A binder for the bacterial CoA-binding domain-containing protein faces a mixed chemical problem. The site sets nonpolar side chains among charged groups and exposed backbone, so covering it means trading away water without leaving polar atoms unpaired.

Target sequence: MIKKENRIVVLGASANPERYSNQAVARLMEKGYDVIPVNPGRPIVHGLPCLAALSDIRDPVDTVTLYVNPEISNKAAEALCALQPRRVIFNPGSENKELEIKLIKQGINTVTACTLVMLRTGQF

Starting minibinder, 76 residues: SDRVEQVTVKLDVGGNTFYLIVAFLVTKDKDVKILEPDVFAESKSLAKKFFKKNPKKLKKLAKKIKKKFEKKVAAQ

The predicted pose of the binder on its target:
Amino acid sequence: MIKKENRIVVLGASANPERYSNQAVARLMEKGYDVIPVNPGRPIVHGLPCLAALSDIRDPVDTVTLYVNPEISNKAAEALCALQPRRVIFNPGSENKELEIKLIKQGINTVTACTLVMLRTGQF
Amino acid sequence: SDRVEQVTVKLDVGGNTFYLIVAFLVTKDKDVKILEPDVFAESKSLAKKFFKKNPKKLKKLAKKIKKKFEKKVAAQ
């Protein structure tokens, strides 16, 4: 049985090791988190098949870490609100003030930070 | 006790976007130390090249960010 507090979603997960979202999946798994990678292309990332969309997630999640531009994250706003994670992280380049305001109104905490740095420094 | 905070600054150089990320250790006595200045870009390789080519500029900018951050911490 996997606890909600250990379930982490990576929106915009990539199979390309040059991408920071690829490294984020690896580091989260290494730290013992249950990682749900999400990418419409459904690549396999570090052995985990991606779900196509946030709306495909059936279990409660603690954190959604965003690696997508605002155009994409705006389209995911309803699904993010419906998930009701404890926290949403905007990584560098994914900043979206309009979405952040919507999430805060829904009682969802937001963080603007690099997830990889949070993991390295113990902030995660 | 001590805590870590991040500050991110966007840099547009030569048609590329870079993000300077400065992690700070804030002690319970409100002392601030730079932990990990790092650079993000479209790819890991591009960020590494930029960091290597601009070490003095990035260090200077990180110190400027530290001064602003120290004022914020002192006002808390």

Every structure and outcome here is a computed view of the interface, with nothing measured in a laboratory. Each candidate is compared with the baseline, the best design so far, which is initially the starting sequence. All substitutions are in the binder.

Problem: The binder's loop residue Ser43 only grazes target Glu18 and Tyr20. What does S43L do?

Solution: It is predicted to diminish binding sharply. No reliable bound arrangement emerges, so the reason is uncertain, but leucine may be too bulky for this loop.

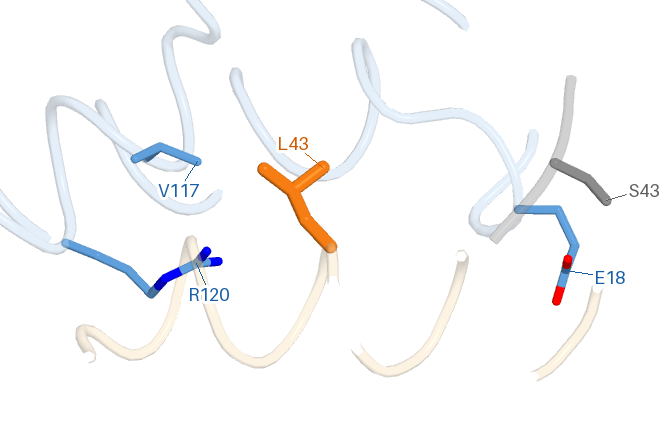
S43L overlaid on the earlier design's pose near target Glu18, Val117 and Arg120, with the old side chain gray, the new one orange and target residues blue. These views use one predicted model apiece and draw its polar contacts as dashes; only those that persist from model to model count as bonds in the text.

Problem: Gln6, on the binder's first strand, lies against target Ala113 and Val117 and hydrogen-bonds to Gln123 and the Cys114 backbone. Binder Phe40, on the third strand, contacts target Tyr20, Cys114 and Leu116. How do Q6M and F40D fare together?

Solution: Predicted binding is greatly diminished, and the binder cannot be placed with confidence. Lost hydrogen bonds, a charge on a nonpolar patch, or both could be responsible.

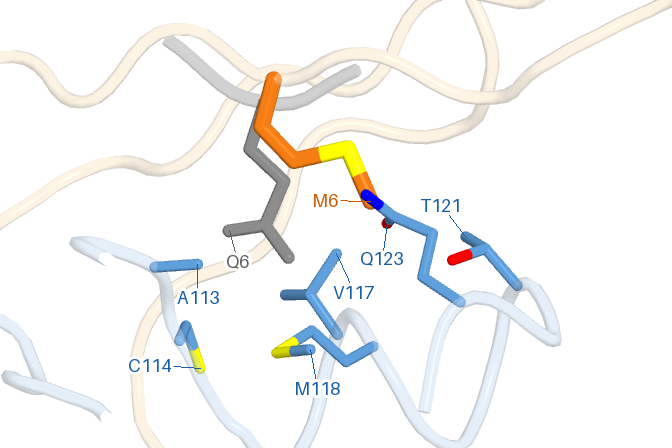
Q6M overlaid on the earlier design's pose, near target Cys114, Val117 and Gln123.

Problem: Lys44, in the binder's first helix, shares a backbone hydrogen bond with target Glu18 and rests against Glu18 and Gln23. What follows from K44I?

Solution: A large boost in binding is predicted, and this candidate becomes the baseline. Ile44 keeps those contacts and adds target Tyr20, probably because a branched hydrocarbon fits well against the aromatic ring.

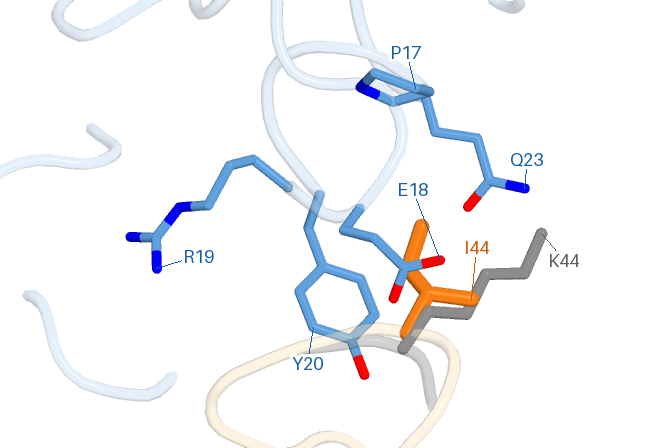
K44I beside target Glu18, Tyr20 and Gln23.

Problem: Binder Gln6 now touches target Ala113, Cys114 and Val117 with both hydrogen bonds intact, while binder Ile44 meets target Tyr20. What about Q6E with I44E?

Solution: The pair is predicted to diminish binding severely, leaving no trustworthy complex. Glutamate lacks glutamine's hydrogen-bond donor and, at position 44, may repel target Glu18, but the effects cannot be separated.

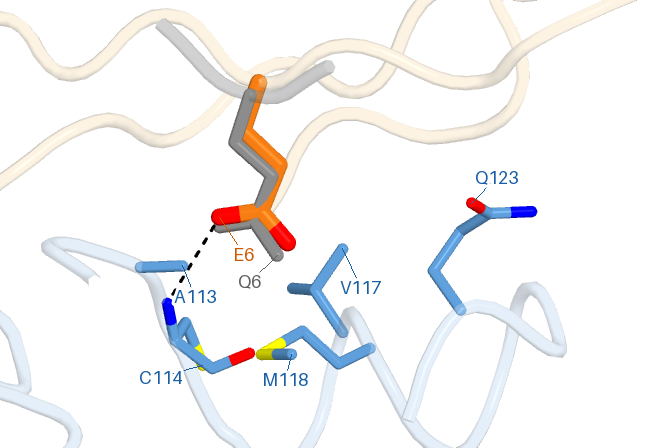
Q6E among target Ala113, Cys114 and Gln123.

Problem: In this baseline, binder Ser43 hydrogen-bonds through its backbone to target Tyr20. How does S43D compare?

Solution: Modelled binding is diminished. Asp43 loses that bond and sits against target Glu18, where the two negative charges likely repel.

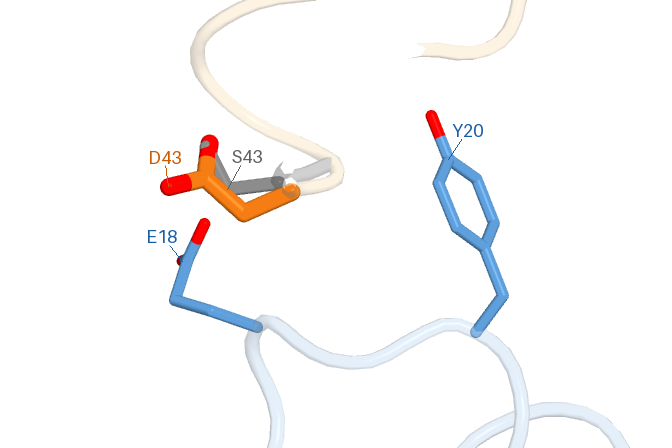
S43D with target Glu18 and Tyr20.

Problem: Asp38, on the binder's third strand, forms a salt bridge with target Arg120, and the backbone of binder loop residue Glu42 bonds to target Arg19. What happens with D38N and E42D?

Solution: Together they are expected to diminish binding. Asn38 hydrogen-bonds to target Arg120 and touches Val117, while Asp42 scarcely reaches target Arg19. Binder Glu36 gains a salt bridge to Arg120, apparently without making up for the changes.

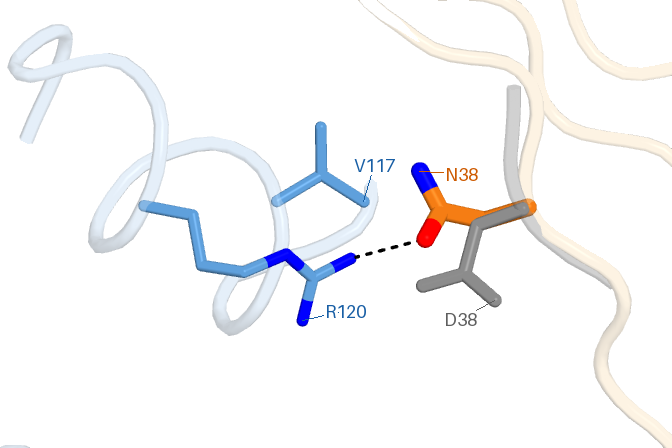
D38N near target Val117 and Arg120.

Problem: Val4, on the binder's first strand, lies against target Gln123 and bonds to it through the backbone. What is the effect of V4E?

Solution: This substitution is predicted to diminish binding greatly. Glu4 still touches Gln123 and gains a hydrogen bond to target Thr121, but the bonds from binder positions 4 and 6 to Gln123 disappear, as does that from binder Glu42 to target Arg19. One new polar contact seems to cost several others.

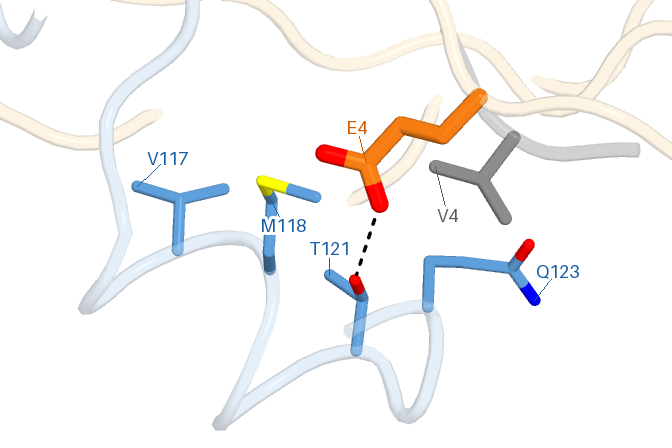
V4E beside target Thr121 and Gln123.

Problem: Binder Gln6 bonds to target Cys114 and Gln123, and the backbone of binder loop residue Ala41 to target Tyr20. Where do Q6I and A41V lead?

Solution: Computed binding is heavily diminished, with no dependable placement. Isoleucine cannot make the amide's bonds, and valine may crowd the loop; either could matter.

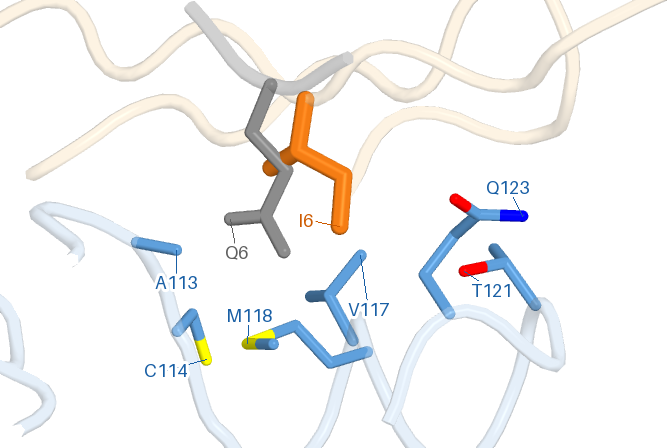
Q6I near target Cys114, Val117 and Gln123.

Problem: Binder Phe40 covers target Tyr20, Cys114, Leu116 and Val117, and binder Gln6 also meets Cys114 and Val117. What if Q6W accompanies F40V?

Solution: The prediction is for much diminished binding. Trp6 contacts target Ala113, Val117, Met118 and Gln123 without hydrogen bonds, and Val40 reaches only target Tyr20 and Pro92. Binder Asp38 picks up Val117, but binder Val4 loses its bond to Gln123. The new packing apparently cannot replace what the pair removes.

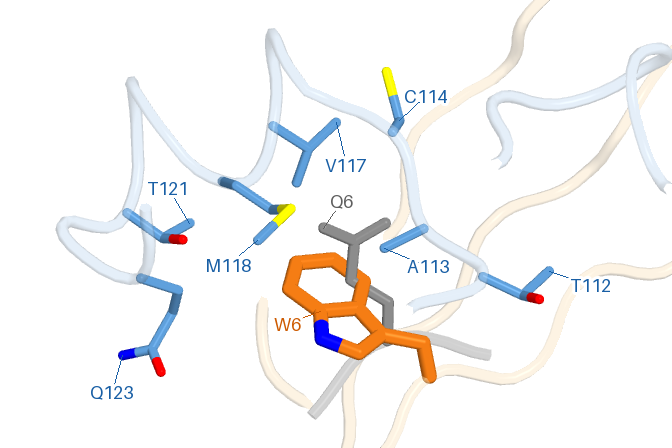
Q6W among target Ala113, Val117, Met118 and Gln123.

Problem: Binder Ile44 nestles against target Glu18, Tyr20 and Gln23. How does I44A perform?

Solution: It is predicted to diminish binding steeply. Ala44 bonds to Glu18 through its backbone, but the packing vanishes, along with binder Glu42's bond to target Arg19. A methyl group is probably too short to fill the space.

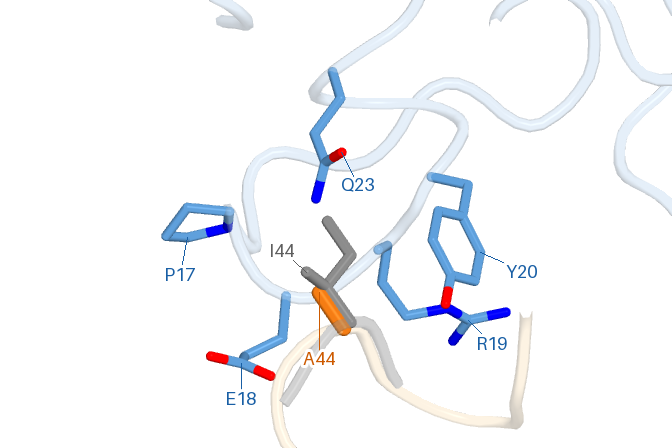
I44A with target Glu18, Tyr20 and Gln23.

Problem: What if I44H puts a ring where isoleucine meets those same target residues?

Solution: Predicted binding is again greatly diminished. His44 retains the backbone bond and touches target Glu18 and Gln23, but misses Tyr20. Lysine and alanine miss it too, suggesting that this contact underlies isoleucine's advantage.

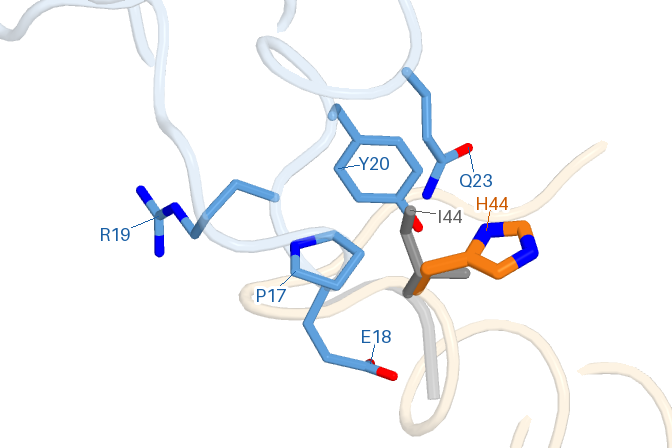
I44H near target Glu18, Tyr20 and Gln23.

Problem: Binder Gln6 uses its side chain to bond to target Cys114 and Gln123, whereas binder Glu42 uses its backbone for target Arg19. What do Q6G and E42G do?

Solution: They are expected to diminish binding drastically, and no convincing complex forms. Losing the amide may contribute, as may the flexibility of two glycines.

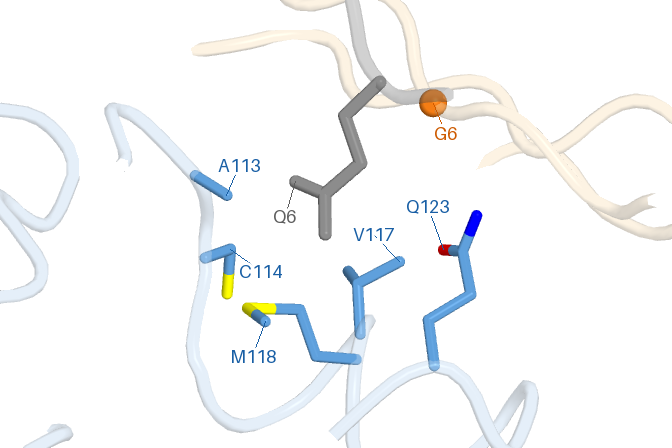
Q6G beside target Cys114, Val117 and Gln123.

Problem: Binder Gln6 combines those hydrogen bonds with packing against target Ala113, Cys114 and Val117. How does Q6L fare alone?

Solution: It strongly diminishes modelled binding. Leu6 touches only Val117, while binder Ile21 loses target Pro92 and binder Phe40 loses target Leu116. Since leucine is close to glutamine in size, the amide's bonds likely help position the whole sheet.

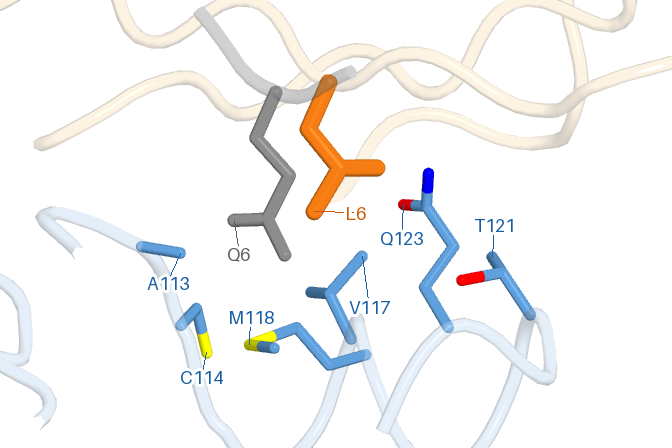
Q6L among target Ala113, Cys114, Val117 and Gln123.

Problem: The ring of binder Phe40 lies on target Tyr20, Cys114, Leu116 and Val117. What comes of F40M?

Solution: It is predicted to boost binding and joins K44I in the baseline. Met40 keeps Tyr20 and Cys114, exchanging the other two for target Pro92, which binder Thr8 now touches as well. A flexible nonpolar chain may follow this surface better than a rigid ring.

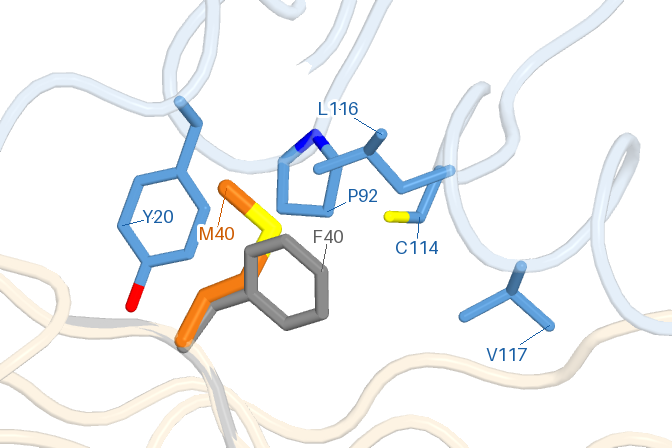
F40M with target Tyr20, Pro92 and Cys114.

Problem: Binder Val4 now rests on target Thr121 and Gln123, with a backbone bond to the latter. What does V4N change?

Solution: Binding is predicted to diminish. Asn4 keeps the Gln123 contacts and swaps packing on Thr121 for a hydrogen bond to its backbone. As with glutamate, the new bond may not repay the cost of pulling a polar group from water.

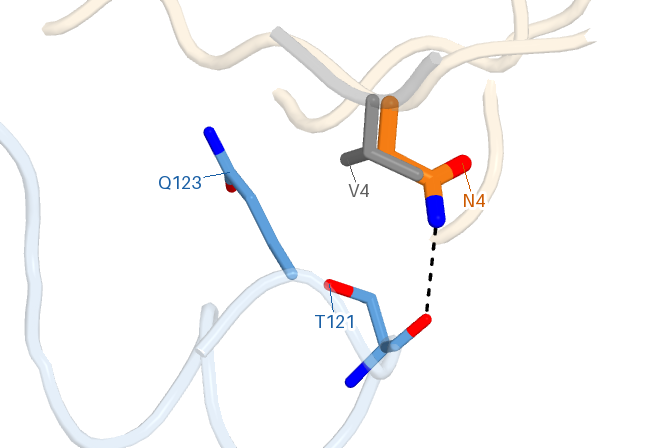
V4N near target Thr121 and Gln123.

Problem: Ala47, in the binder's first helix, just brushes target Tyr20. How does A47W turn out?

Solution: Computed binding is sharply diminished. Trp47 still hardly meets Tyr20, whose hydrogen bond to the binder's Ser43 backbone gives way to one with binder Val39. The bulky ring may displace the neighbouring loop.

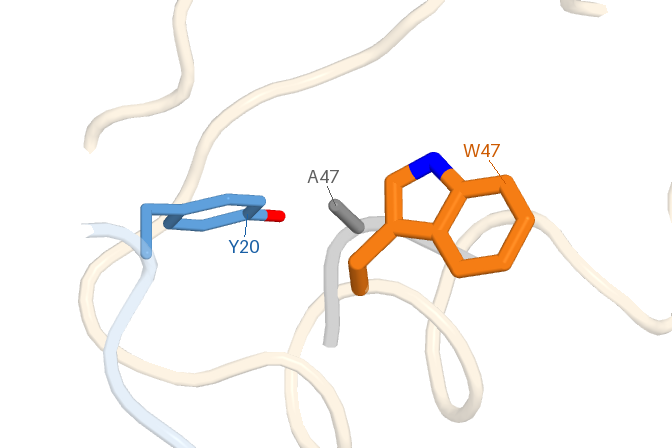
A47W beside target Tyr20.

Problem: Pro37, on the binder's third strand, has no lasting target contact, and binder Ala47 only skims target Tyr20. What results from P37I with A47G?

Solution: The pair boosts predicted binding, and both substitutions enter the baseline. Neither position gains contacts, although binder Ile44 adds target Arg19. Isoleucine may suit a strand better than proline, or glycine may let the helix settle closer, but neither can be credited alone.

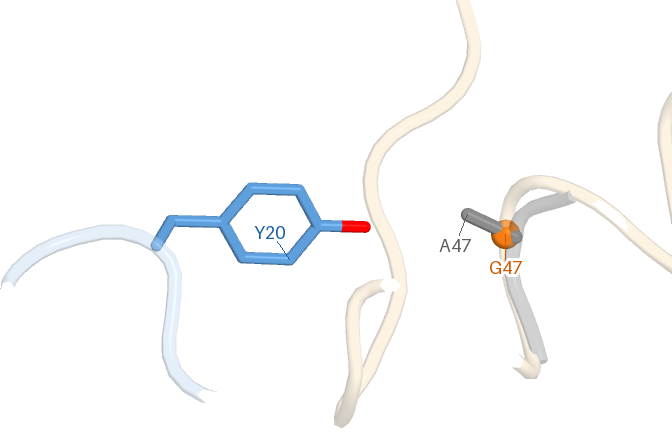
A47G beside target Tyr20.

Problem: Phe18, on the binder's second strand, makes no consistent contact with the target. What does F18Y do?

Solution: Predicted binding is essentially unchanged, and the baseline stays. Tyr18 also finds no steady partner on the target, which probably explains why its hydroxyl matters little.

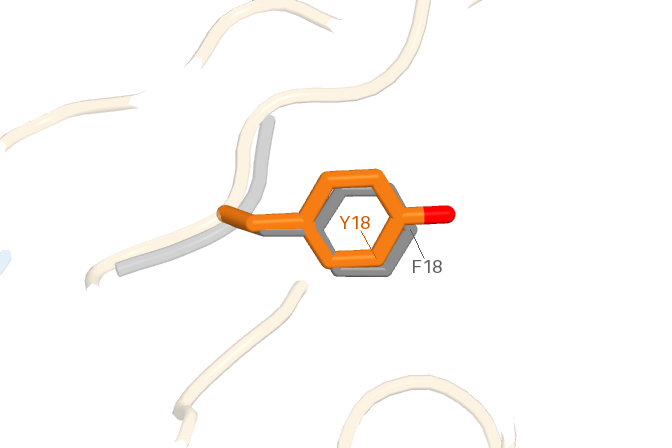
F18Y, with no target residue close enough to draw.

The best design overall carries P37I, F40M, K44I and A47G. Together they are predicted to boost binding greatly over the start, with a confidently modelled interface.

Final sequence: SDRVEQVTVKLDVGGNTFYLIVAFLVTKDKDVKILEIDVMAESISLGKKFFKKNPKKLKKLAKKIKKKFEKKVAAQ

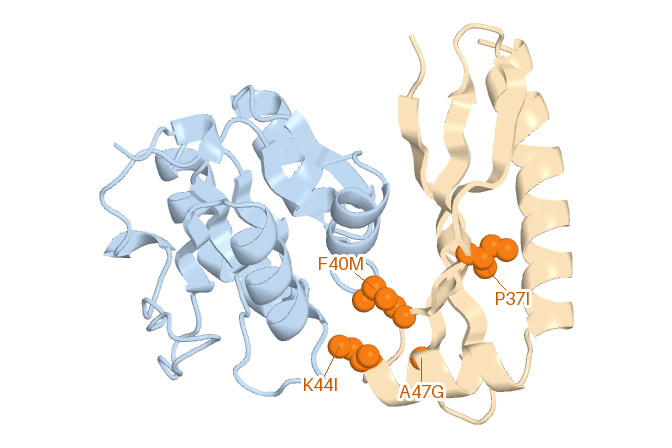
The whole final complex, with the target pale blue, the binder pale orange and side chains that differ from the start as orange spheres.

For this target, the predictions favor glutamine at binder position 6, bonding to target Gln123 and the Cys114 backbone, with nonpolar valine nearby at position 4. They also favor well-fitted nonpolar side chains around target Tyr20: isoleucine at binder position 44 and methionine at 40. In support, binder Thr8, Tyr19 and Ile21 cover target Pro92, the acidic binder residues Glu36 and Asp38 pair with target Arg120, and binder Ser45 bonds to target Glu18.

Small residues appear preferable at binder positions 43 and 47, with serine at 43, and glycine at 47 supported only alongside Ile37. The predictions argue against bulk at those two positions, negative charge beside target Glu18, polar replacements for binder Val4 or Ile44, shortening Ile44 to alanine, and trading the amide of binder Gln6 for nonpolar surface.